Engineer: Let's put both chains down first. What is the target?

Analyst: Frataxin from Hexamita inflata, possibly just one domain of it. Frataxins are best known for their part in iron-sulfur cluster assembly.
Target, frataxin: MNSHVCKCEPFTAIADKCLEEVTKYIDKKLPDAETKESHGVFAFKTDAGEFVLNRQVPEKQMWLSSPVSGPSHFDYVQNRFYEKNKKIGLSELLEKEIDQILKQ
Starting binder, a nanobody: QVQLQESGGGLVQAGGSLRLSCAASGSISRIYEMGWYRQAPGKQRELVAAISSNGGTDYANSVKGRFTISRDNAANTVYLQMNSLKPEDTAVYYCNVFVETRDGEFGNYWGQGTQVTVSS

A model of the two together, with the target as the first chain:
């Protein structure tokens, strides 16, 4: 008798979708920014310095190195990447900091 | 390839201090982040402190005010000064670095860990 096994999306697929969404957001918000893409990594330069977003498969996290807020480490909870100590989501942090940079 | 050399662990009485260091060497073009993580028996590995290339820092709430992360950019070395140590700080401490290698590849490297034991 065959049993049903619940298939959950692997972390790498979730993380890669996150990287794609951030890439599209940055391309739209900062169309002239210098960017670098590598397997599991997206980096972009701003007037405030360089942001680097990378997936950390062993920790099941997304890690952001921000020239504005420094390092942040996000867990995937409730269908989003969230940093519990700073009580902020990845998208919220990026939108806030990119808006700050664009304001001057 | 990148290699990490950790040192400074050991046994210390509660209230004491230790200083951990971790030197990164090898094919490094740029270091974006260096940090310290710890894992106690039966627990998941957790962040202790991280420092970015611009000097920004992040600390676990349990160590704020007692631990200080710092770096020596010329030596590609990160330090963790641990003061007012408590028995609950007992763990294996791991150095971590996130770098761009000279080939243009991004890499995340972990040290082998150093034991810190705080006796009461």
């Amino acid at each position: 008798m065959n049993s049903h096994v619940c298939k959950c999306e692997p972390f790498t697929a979730i993380a890669d979708k996150c990287l794609e969404e951030v890439t599209k957001y940055i391309d739209k918000k900062l169309p002239d920014a210098e960017t670098k893409e590598s397997h599991g990594v997206f980096a972009f330069k701003t007037d405030a310095g360089e942001f680097v977003l990378n997936r950390q498969v062993p920790e099941k996290q997304m890690w952001l190195s921000s020239p504005v807020s420094g390092p942040s480490h996000f867990d995937y909870v409730q269908n989003r990447f969230y940093e519990k100590n700073k009580k902020i989501g990845l998208s919220e942090l990026l939108e806030k900091e990119i808006d700050q940079i664009l304001k001057q | 390839q990148v290699q990490l050399q950790e040192s400074g662990g050991g046994l210390v009485q509660a209230g004491g201090s230790l200083r951990l260091s971790c030197a990164a060497s090898g094919s490094i073009s740029r270091i974006y982040e260096m940090g310290w993580y710890r894992q106690a028996p039966g627990k998941q590995r957790e962040l202790v402190a991280a420092i970015s290339s611009n000097g920004g820092t992040d600390y676990a709430n349990s160590v704020k005010g007692r631990f200080t992360i710092s770096r020596d950019n010329a030596a590609n070395t990160v330090y963790l000064q641990m003061n007012s140590l408590k028995p609950e700080d007992t763990a294996v401490y791991y150095c971590n670095v996130f770098v761009e290698t000279r080939d243009g590849e991004f890499g995340n490297y972990w040290g082998q860990g150093t034991q810190v034991t705080v006796s009461s």
Residue numbers simply count along each chain, so they don't follow an antibody numbering scheme.

Engineer: Where does the binder sit?

Analyst: Mostly on a strand surface of the target, plus nearby loops and a helix edge. Three salt bridges span it: binder R30 with target E50, R45 with E59, and E100 with K36. From CDR3, the binder's F98 and F106 lie against a patch around target V41. E33, in CDR1, reaches P71 and H73, while D58, in CDR2, sits near the like-charged E83. All of this, structures and outcomes alike, is computed; no experiment has checked any of it.

Engineer: Round one is S52->M, in CDR2. The serine touches target P71. What does the longer side chain do?

Analyst: It comes out ahead in the prediction, so M52 is carried forward. The methionine still meets P71 and adds S65, S66 and G70. A likely reason is size: a longer, apolar side chain covers more of this surface than serine can.

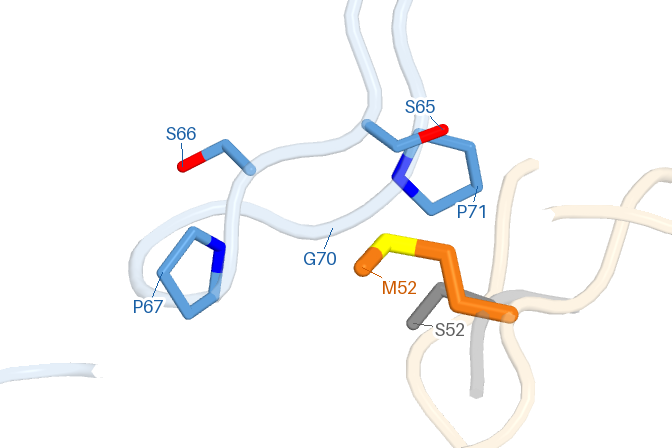
Close-up of S52->M, with the old side chain gray, the new one orange, and target S65, S66, P67, G70 and P71 in blue. In every panel, a dashed line is a polar contact in that particular model; a bond that most other predictions lack is treated as absent in the text.

Engineer: Next, F106->L in CDR3, on the running best with M52. The phenylalanine rests on target K36, S38 and V41. Is leucine an adequate stand-in?

Analyst: No, it falls far behind in the prediction, and F106 stays. Leucine keeps K36 and V41 but loses S38. New contacts elsewhere, including a hydrogen bond from binder N108 to target N54, don't make up for it. Leucine is smaller and lacks the aromatic ring, which probably leaves this patch less well covered.

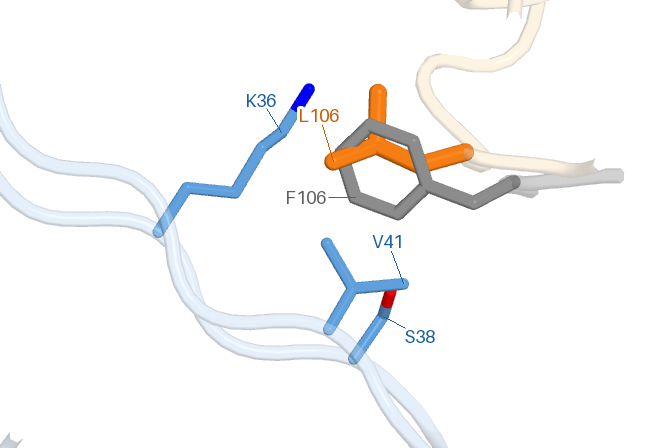
Close-up of F106->L, showing target K36, S38 and V41.

Engineer: Back to CDR2 for G56->Y. Glycine has no side chain and only grazes target P71. Does a large aromatic fit there?

Analyst: This swap comes out ahead, and Y56 joins M52 in the running best. The tyrosine lies against V68, S69 and G70, a stretch of target loop that glycine didn't reach. The inference is simple: a big side chain fills space that was empty.

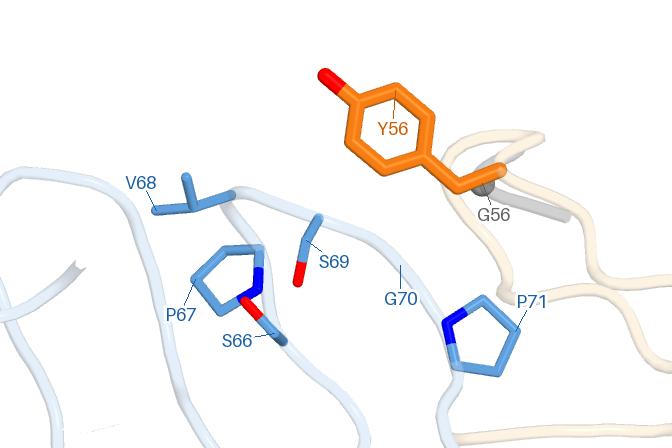
Close-up of G56->Y, showing target S66, P67, V68, S69, G70 and P71.

Engineer: Now D58->L, also in CDR2. The aspartate has a mixed position: it touches P71, hydrogen-bonds to H73 and pairs with K86, yet sits close to the like-charged E83. What happens when the charge goes?

Analyst: The leucine version comes out ahead and becomes the running best. L58 touches P71, S72, H73, E83 and K86. The salt bridge to K86 is gone, but so is the repulsion from E83. Probably that relief, together with broader apolar contact, outweighs the lost polar bonds.

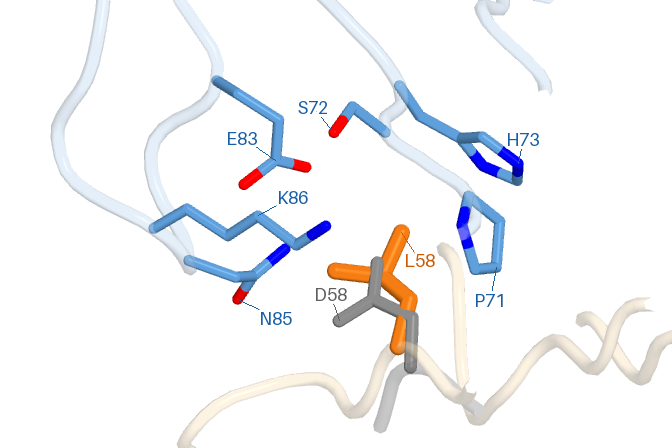
Close-up of D58->L, showing target P71, S72, H73, E83, N85 and K86.

Engineer: With M52, Y56 and L58 in place, the next round is Y32->L in CDR1. The tyrosine lies on target V52. Does its ring matter?

Analyst: Not noticeably: the prediction puts the two about level, and Y32 is kept. Leucine touches V52 as well. Since V52 is itself apolar, either side chain can plausibly supply that contact.

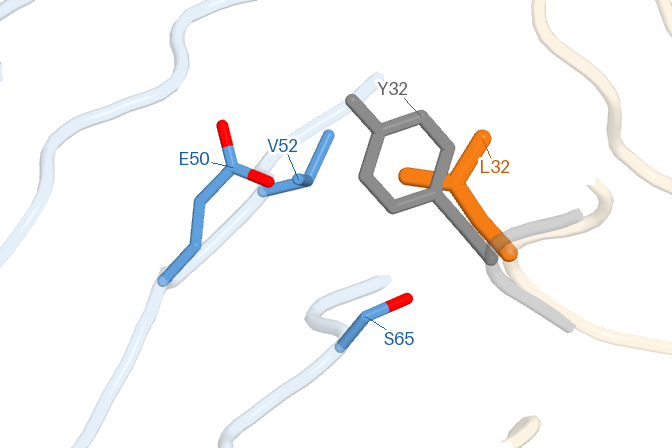
Close-up of Y32->L, showing target E50, V52 and S65.

Engineer: What about G104->D in CDR3? The glycine's backbone hydrogen-bonds to target K36, and an acid might be drawn to that lysine.

Analyst: It makes little difference in the prediction, so the glycine stays. The backbone bond disappears and D104 finds no steady contact with the target. Opposite charge alone doesn't seem to secure a pairing here, perhaps because E100 already engages K36.

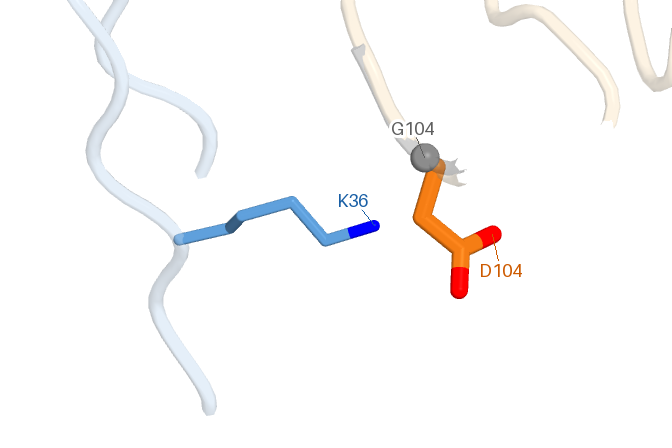
Close-up of G104->D, showing target K36.

Engineer: Then E33->Y in CDR1. The glutamate hydrogen-bonds to target S65 and H73 and also touches P71. Could a tyrosine take over?

Analyst: It comes out far behind, and E33 remains. The model can't settle on a reliable placement for the complex, so there are no new contacts worth reading. Tyrosine is bulkier and carries no charge, so it may be a poor replacement for an acid in this spot.

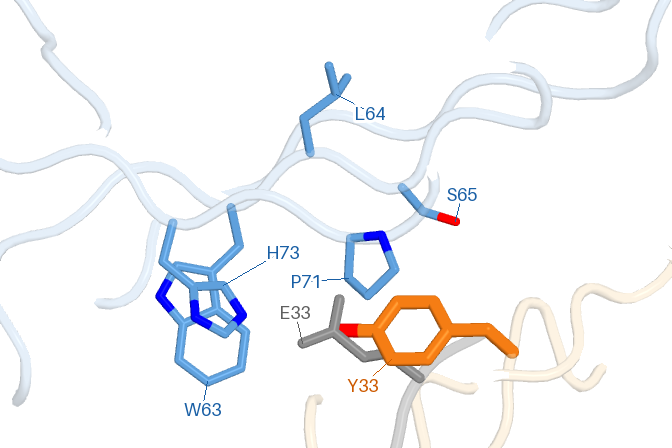
Close-up of E33->Y, showing target W63, L64, S65, P71 and H73.

Engineer: N96->S trims a CDR3 side chain that lies against target W63. Is that contact missed?

Analyst: Barely, if at all. The prediction has the two about equal, and N96 stays. S96 only brushes W63, and binder N108 loses its hydrogen bond to target Q56. The asparagine's contact is probably a minor one, as the larger W110 also covers W63.

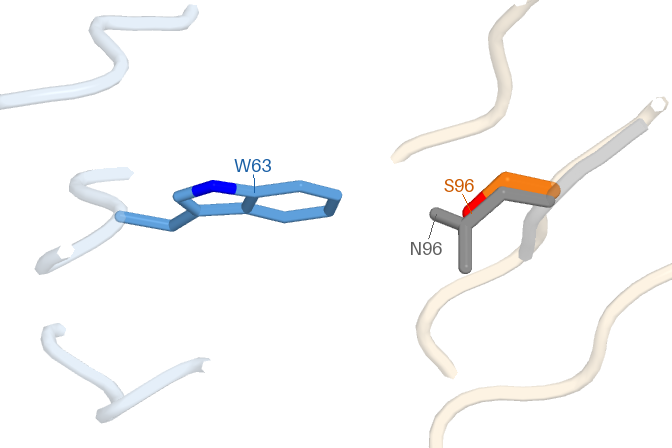
Close-up of N96->S, showing target W63.

Engineer: F106->L comes round again, now on a binder that also has Y56 and L58. The phenylalanine still touches K36, S38 and V41. Does the new background change the answer?

Analyst: The direction holds: leucine comes out behind, though by less than before, and F106 is kept. This time only V41 remains in contact. Again the smaller, non-aromatic side chain seems to cover too little.

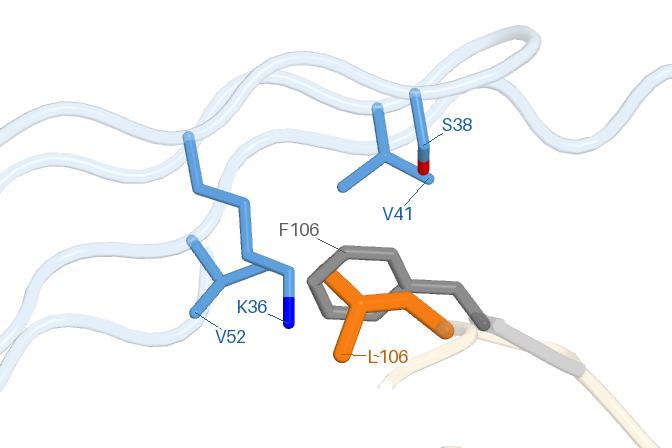
Close-up of F106->L on the later background, showing target K36, S38, V41 and V52.

Engineer: L58->V is a subtle swap, one apolar residue for a slightly shorter one. L58 currently touches P71, S72, H73, E83 and K86.

Analyst: Subtle on paper, but valine drops far behind in the prediction, so L58 stays. V58 touches only P71, and the backbone hydrogen bond from binder N61 to target N85 goes too. Being apolar isn't enough, it appears; the side chain also needs leucine's reach.

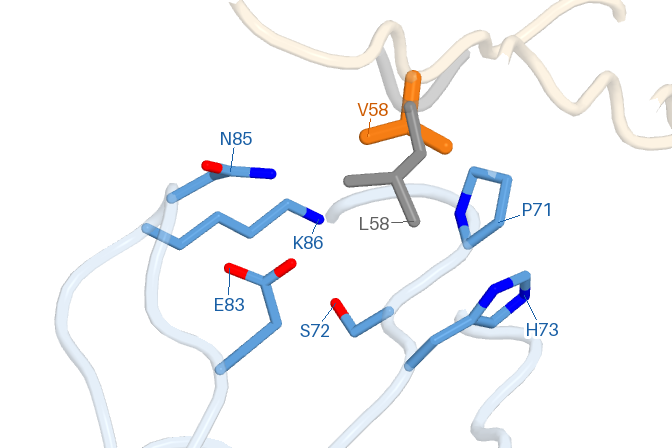
Close-up of L58->V, showing target P71, S72, H73, E83, N85 and K86.

Engineer: Here two swaps arrive together: S53->K in CDR2 plus F98->S in CDR3. S53 has no steady contact with the target, while F98 lies on V41, V52 and N54. Doesn't that give up a lot?

Analyst: In contacts, yes, yet the pair comes out ahead, and both K53 and S98 are carried forward. K53 makes no steady contact, and S98 just grazes W63. Binder F106 does pick up V52, which may recover part of the apolar contact. That hardly accounts for the gain, and with the swaps made together, neither can be given the credit.

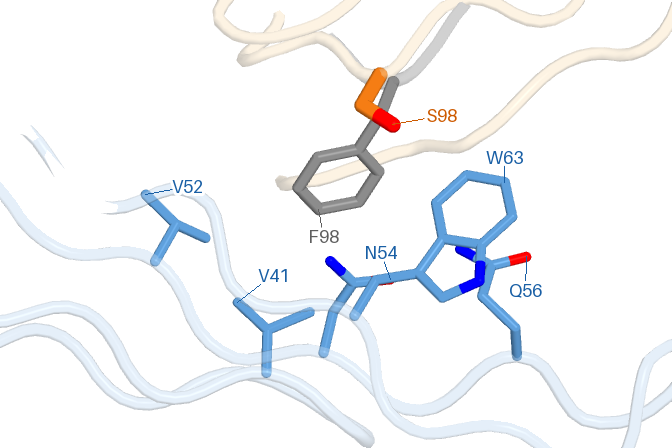
Close-up of F98->S, showing target V41, V52, N54, Q56 and W63.

Engineer: On that five-change binder, N54->I alters CDR2. This is the binder's own N54, not the target's, and it only skims target P67. Is there room for something greasier?

Analyst: The isoleucine version comes out far behind, and N54 stays. The contacts don't say why: I54 skims P67 just as the asparagine did. The cause may lie within the binder's own loop, but nothing here shows it.

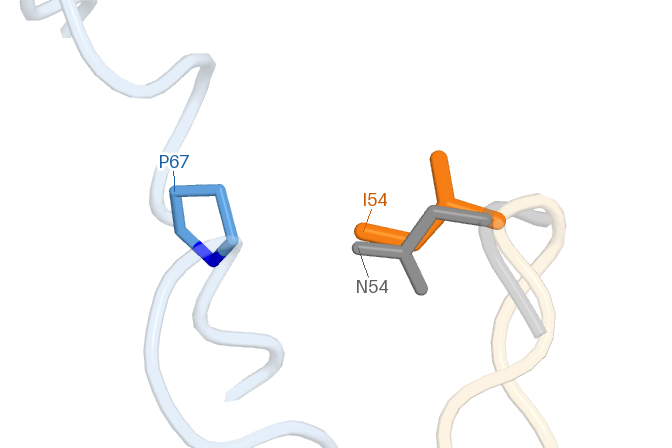
Close-up of N54->I, showing target P67.

Engineer: E33->D keeps the negative charge and shortens the side chain. E33 still bonds to S65 and H73 and touches P71. Is the charge what counts?

Analyst: Not on its own. Aspartate comes out far behind, and E33 is retained. D33 holds the hydrogen bond to S65 but loses H73 and P71, and the whole binder shifts its placement. The shorter acid probably can't span both partners.

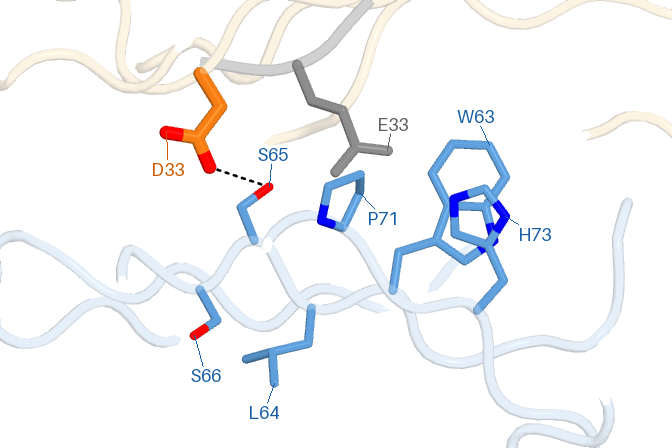
Close-up of E33->D, showing target W63, L64, S65, S66, P71 and H73.

Engineer: Another pair: I51->A in CDR2 plus S98->G in CDR3. Both old residues make only slight contact, I51 with P71 and S98 with W63. Can they be trimmed?

Analyst: Together they come out behind, so neither is adopted. A51 still grazes P71, G98 touches nothing steadily, and binder N108 gains a hydrogen bond to target Q56. Those small changes don't explain the loss, and the round can't say which swap is to blame.

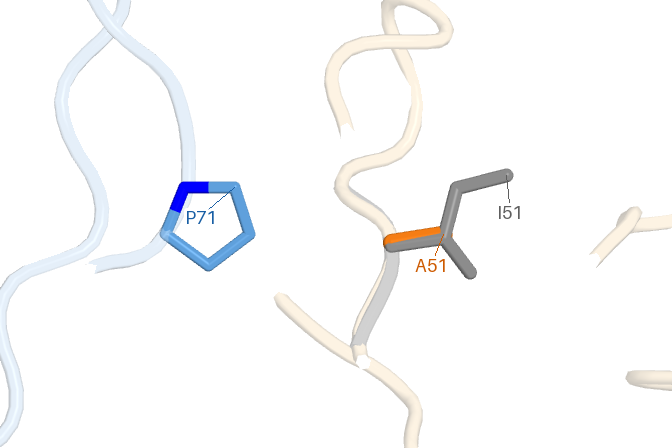
Close-up of I51->A, showing target P71.

Engineer: Y32->F plus L58->S. Y32 now touches V52 and S65, and L58 has its wide set of contacts from P71 to K86. What does the pair do?

Analyst: It comes out behind, and both originals stay. F32 keeps V52 but not S65. S58 touches only P71, with a hydrogen bond to that residue's backbone, and binder Y37 loses E59, Q61 and H73. The small, polar serine covering less than leucine is a plausible factor, though the two effects can't be separated.

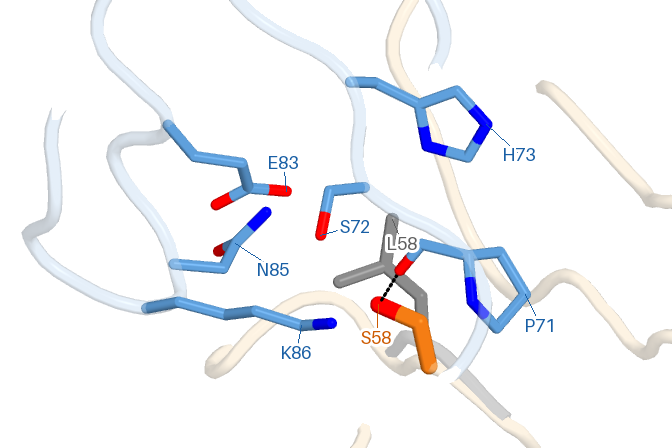
Close-up of L58->S, showing target P71, S72, H73, E83, N85 and K86.

Engineer: Last, Y56->H. The tyrosine touches P67, V68, S69 and G70. Will a smaller aromatic ring do?

Analyst: About as well, according to the prediction, so Y56 is kept. Histidine touches only G70, yet the outcome hardly moves. Much of the tyrosine's extra contact may therefore add little.

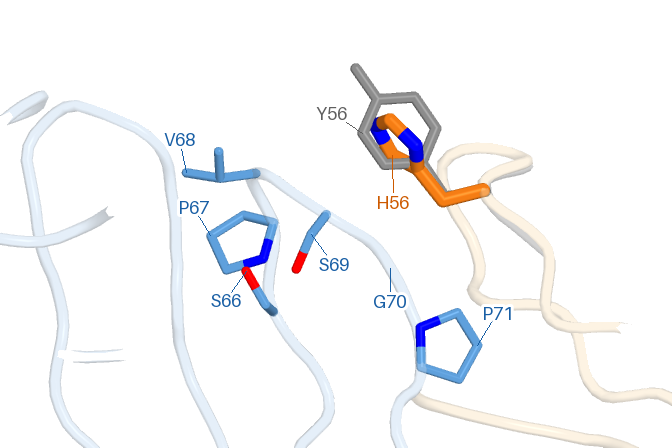
Close-up of Y56->H, showing target S66, P67, V68, S69, G70 and P71.

Engineer: So which binder finishes as the overall best?

Analyst: The one carrying S52->M, S53->K, G56->Y, D58->L and F98->S. It comes out far ahead of the starting design in the prediction, with a confidently modelled interface.
Final binder: QVQLQESGGGLVQAGGSLRLSCAASGSISRIYEMGWYRQAPGKQRELVAAIMKNGYTLYANSVKGRFTISRDNAANTVYLQMNSLKPEDTAVYYCNVSVETRDGEFGNYWGQGTQVTVSS

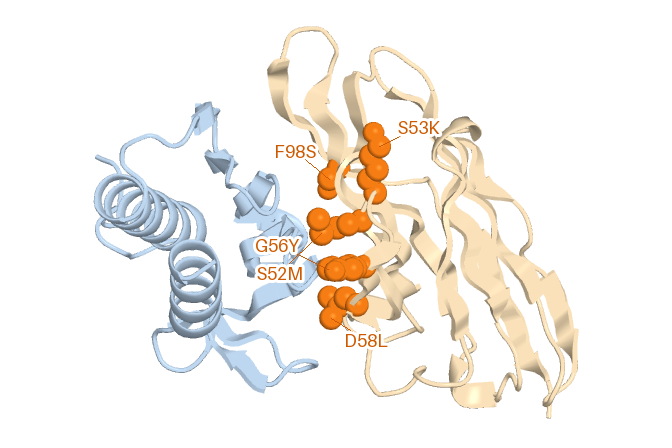
The whole final complex, with the target pale blue, the binder pale orange, and the side chains that differ from the start as orange spheres.

Engineer: What does this target want from a binder, then?

Analyst: The predictions favor a CDR2 that covers the P67 to H73 stretch and reaches E83 and K86. Position 52 does better with a long apolar side chain than with serine. Position 58 favors leucine: valine does far worse, and an acid there sits near E83. At 56, a large side chain beats glycine, and tyrosine and histidine come out level.

Engineer: And the other loops?

Analyst: In CDR1, position 33 favors glutamate, with both its charge and its length; tyrosine and aspartate each fare far worse. In CDR3, position 106 favors phenylalanine over leucine on both backgrounds. The salt bridges from R30, R45 and E100 persist in the final model, but no round tests them, so keeping them is simply prudent.

Engineer: Where is there freedom, and where doubt?

Analyst: Leucine at 32, serine at 96 and aspartate at 104 each change little when tried alone. Position 98 evidently doesn't need its phenylalanine once K53 is present, but the share owed to each swap is unknown. The binder's N54 is best left alone, for reasons the contacts don't reveal. What to avoid, on these predictions, is shortening E33 or L58, shrinking F106, or placing an acid beside E83.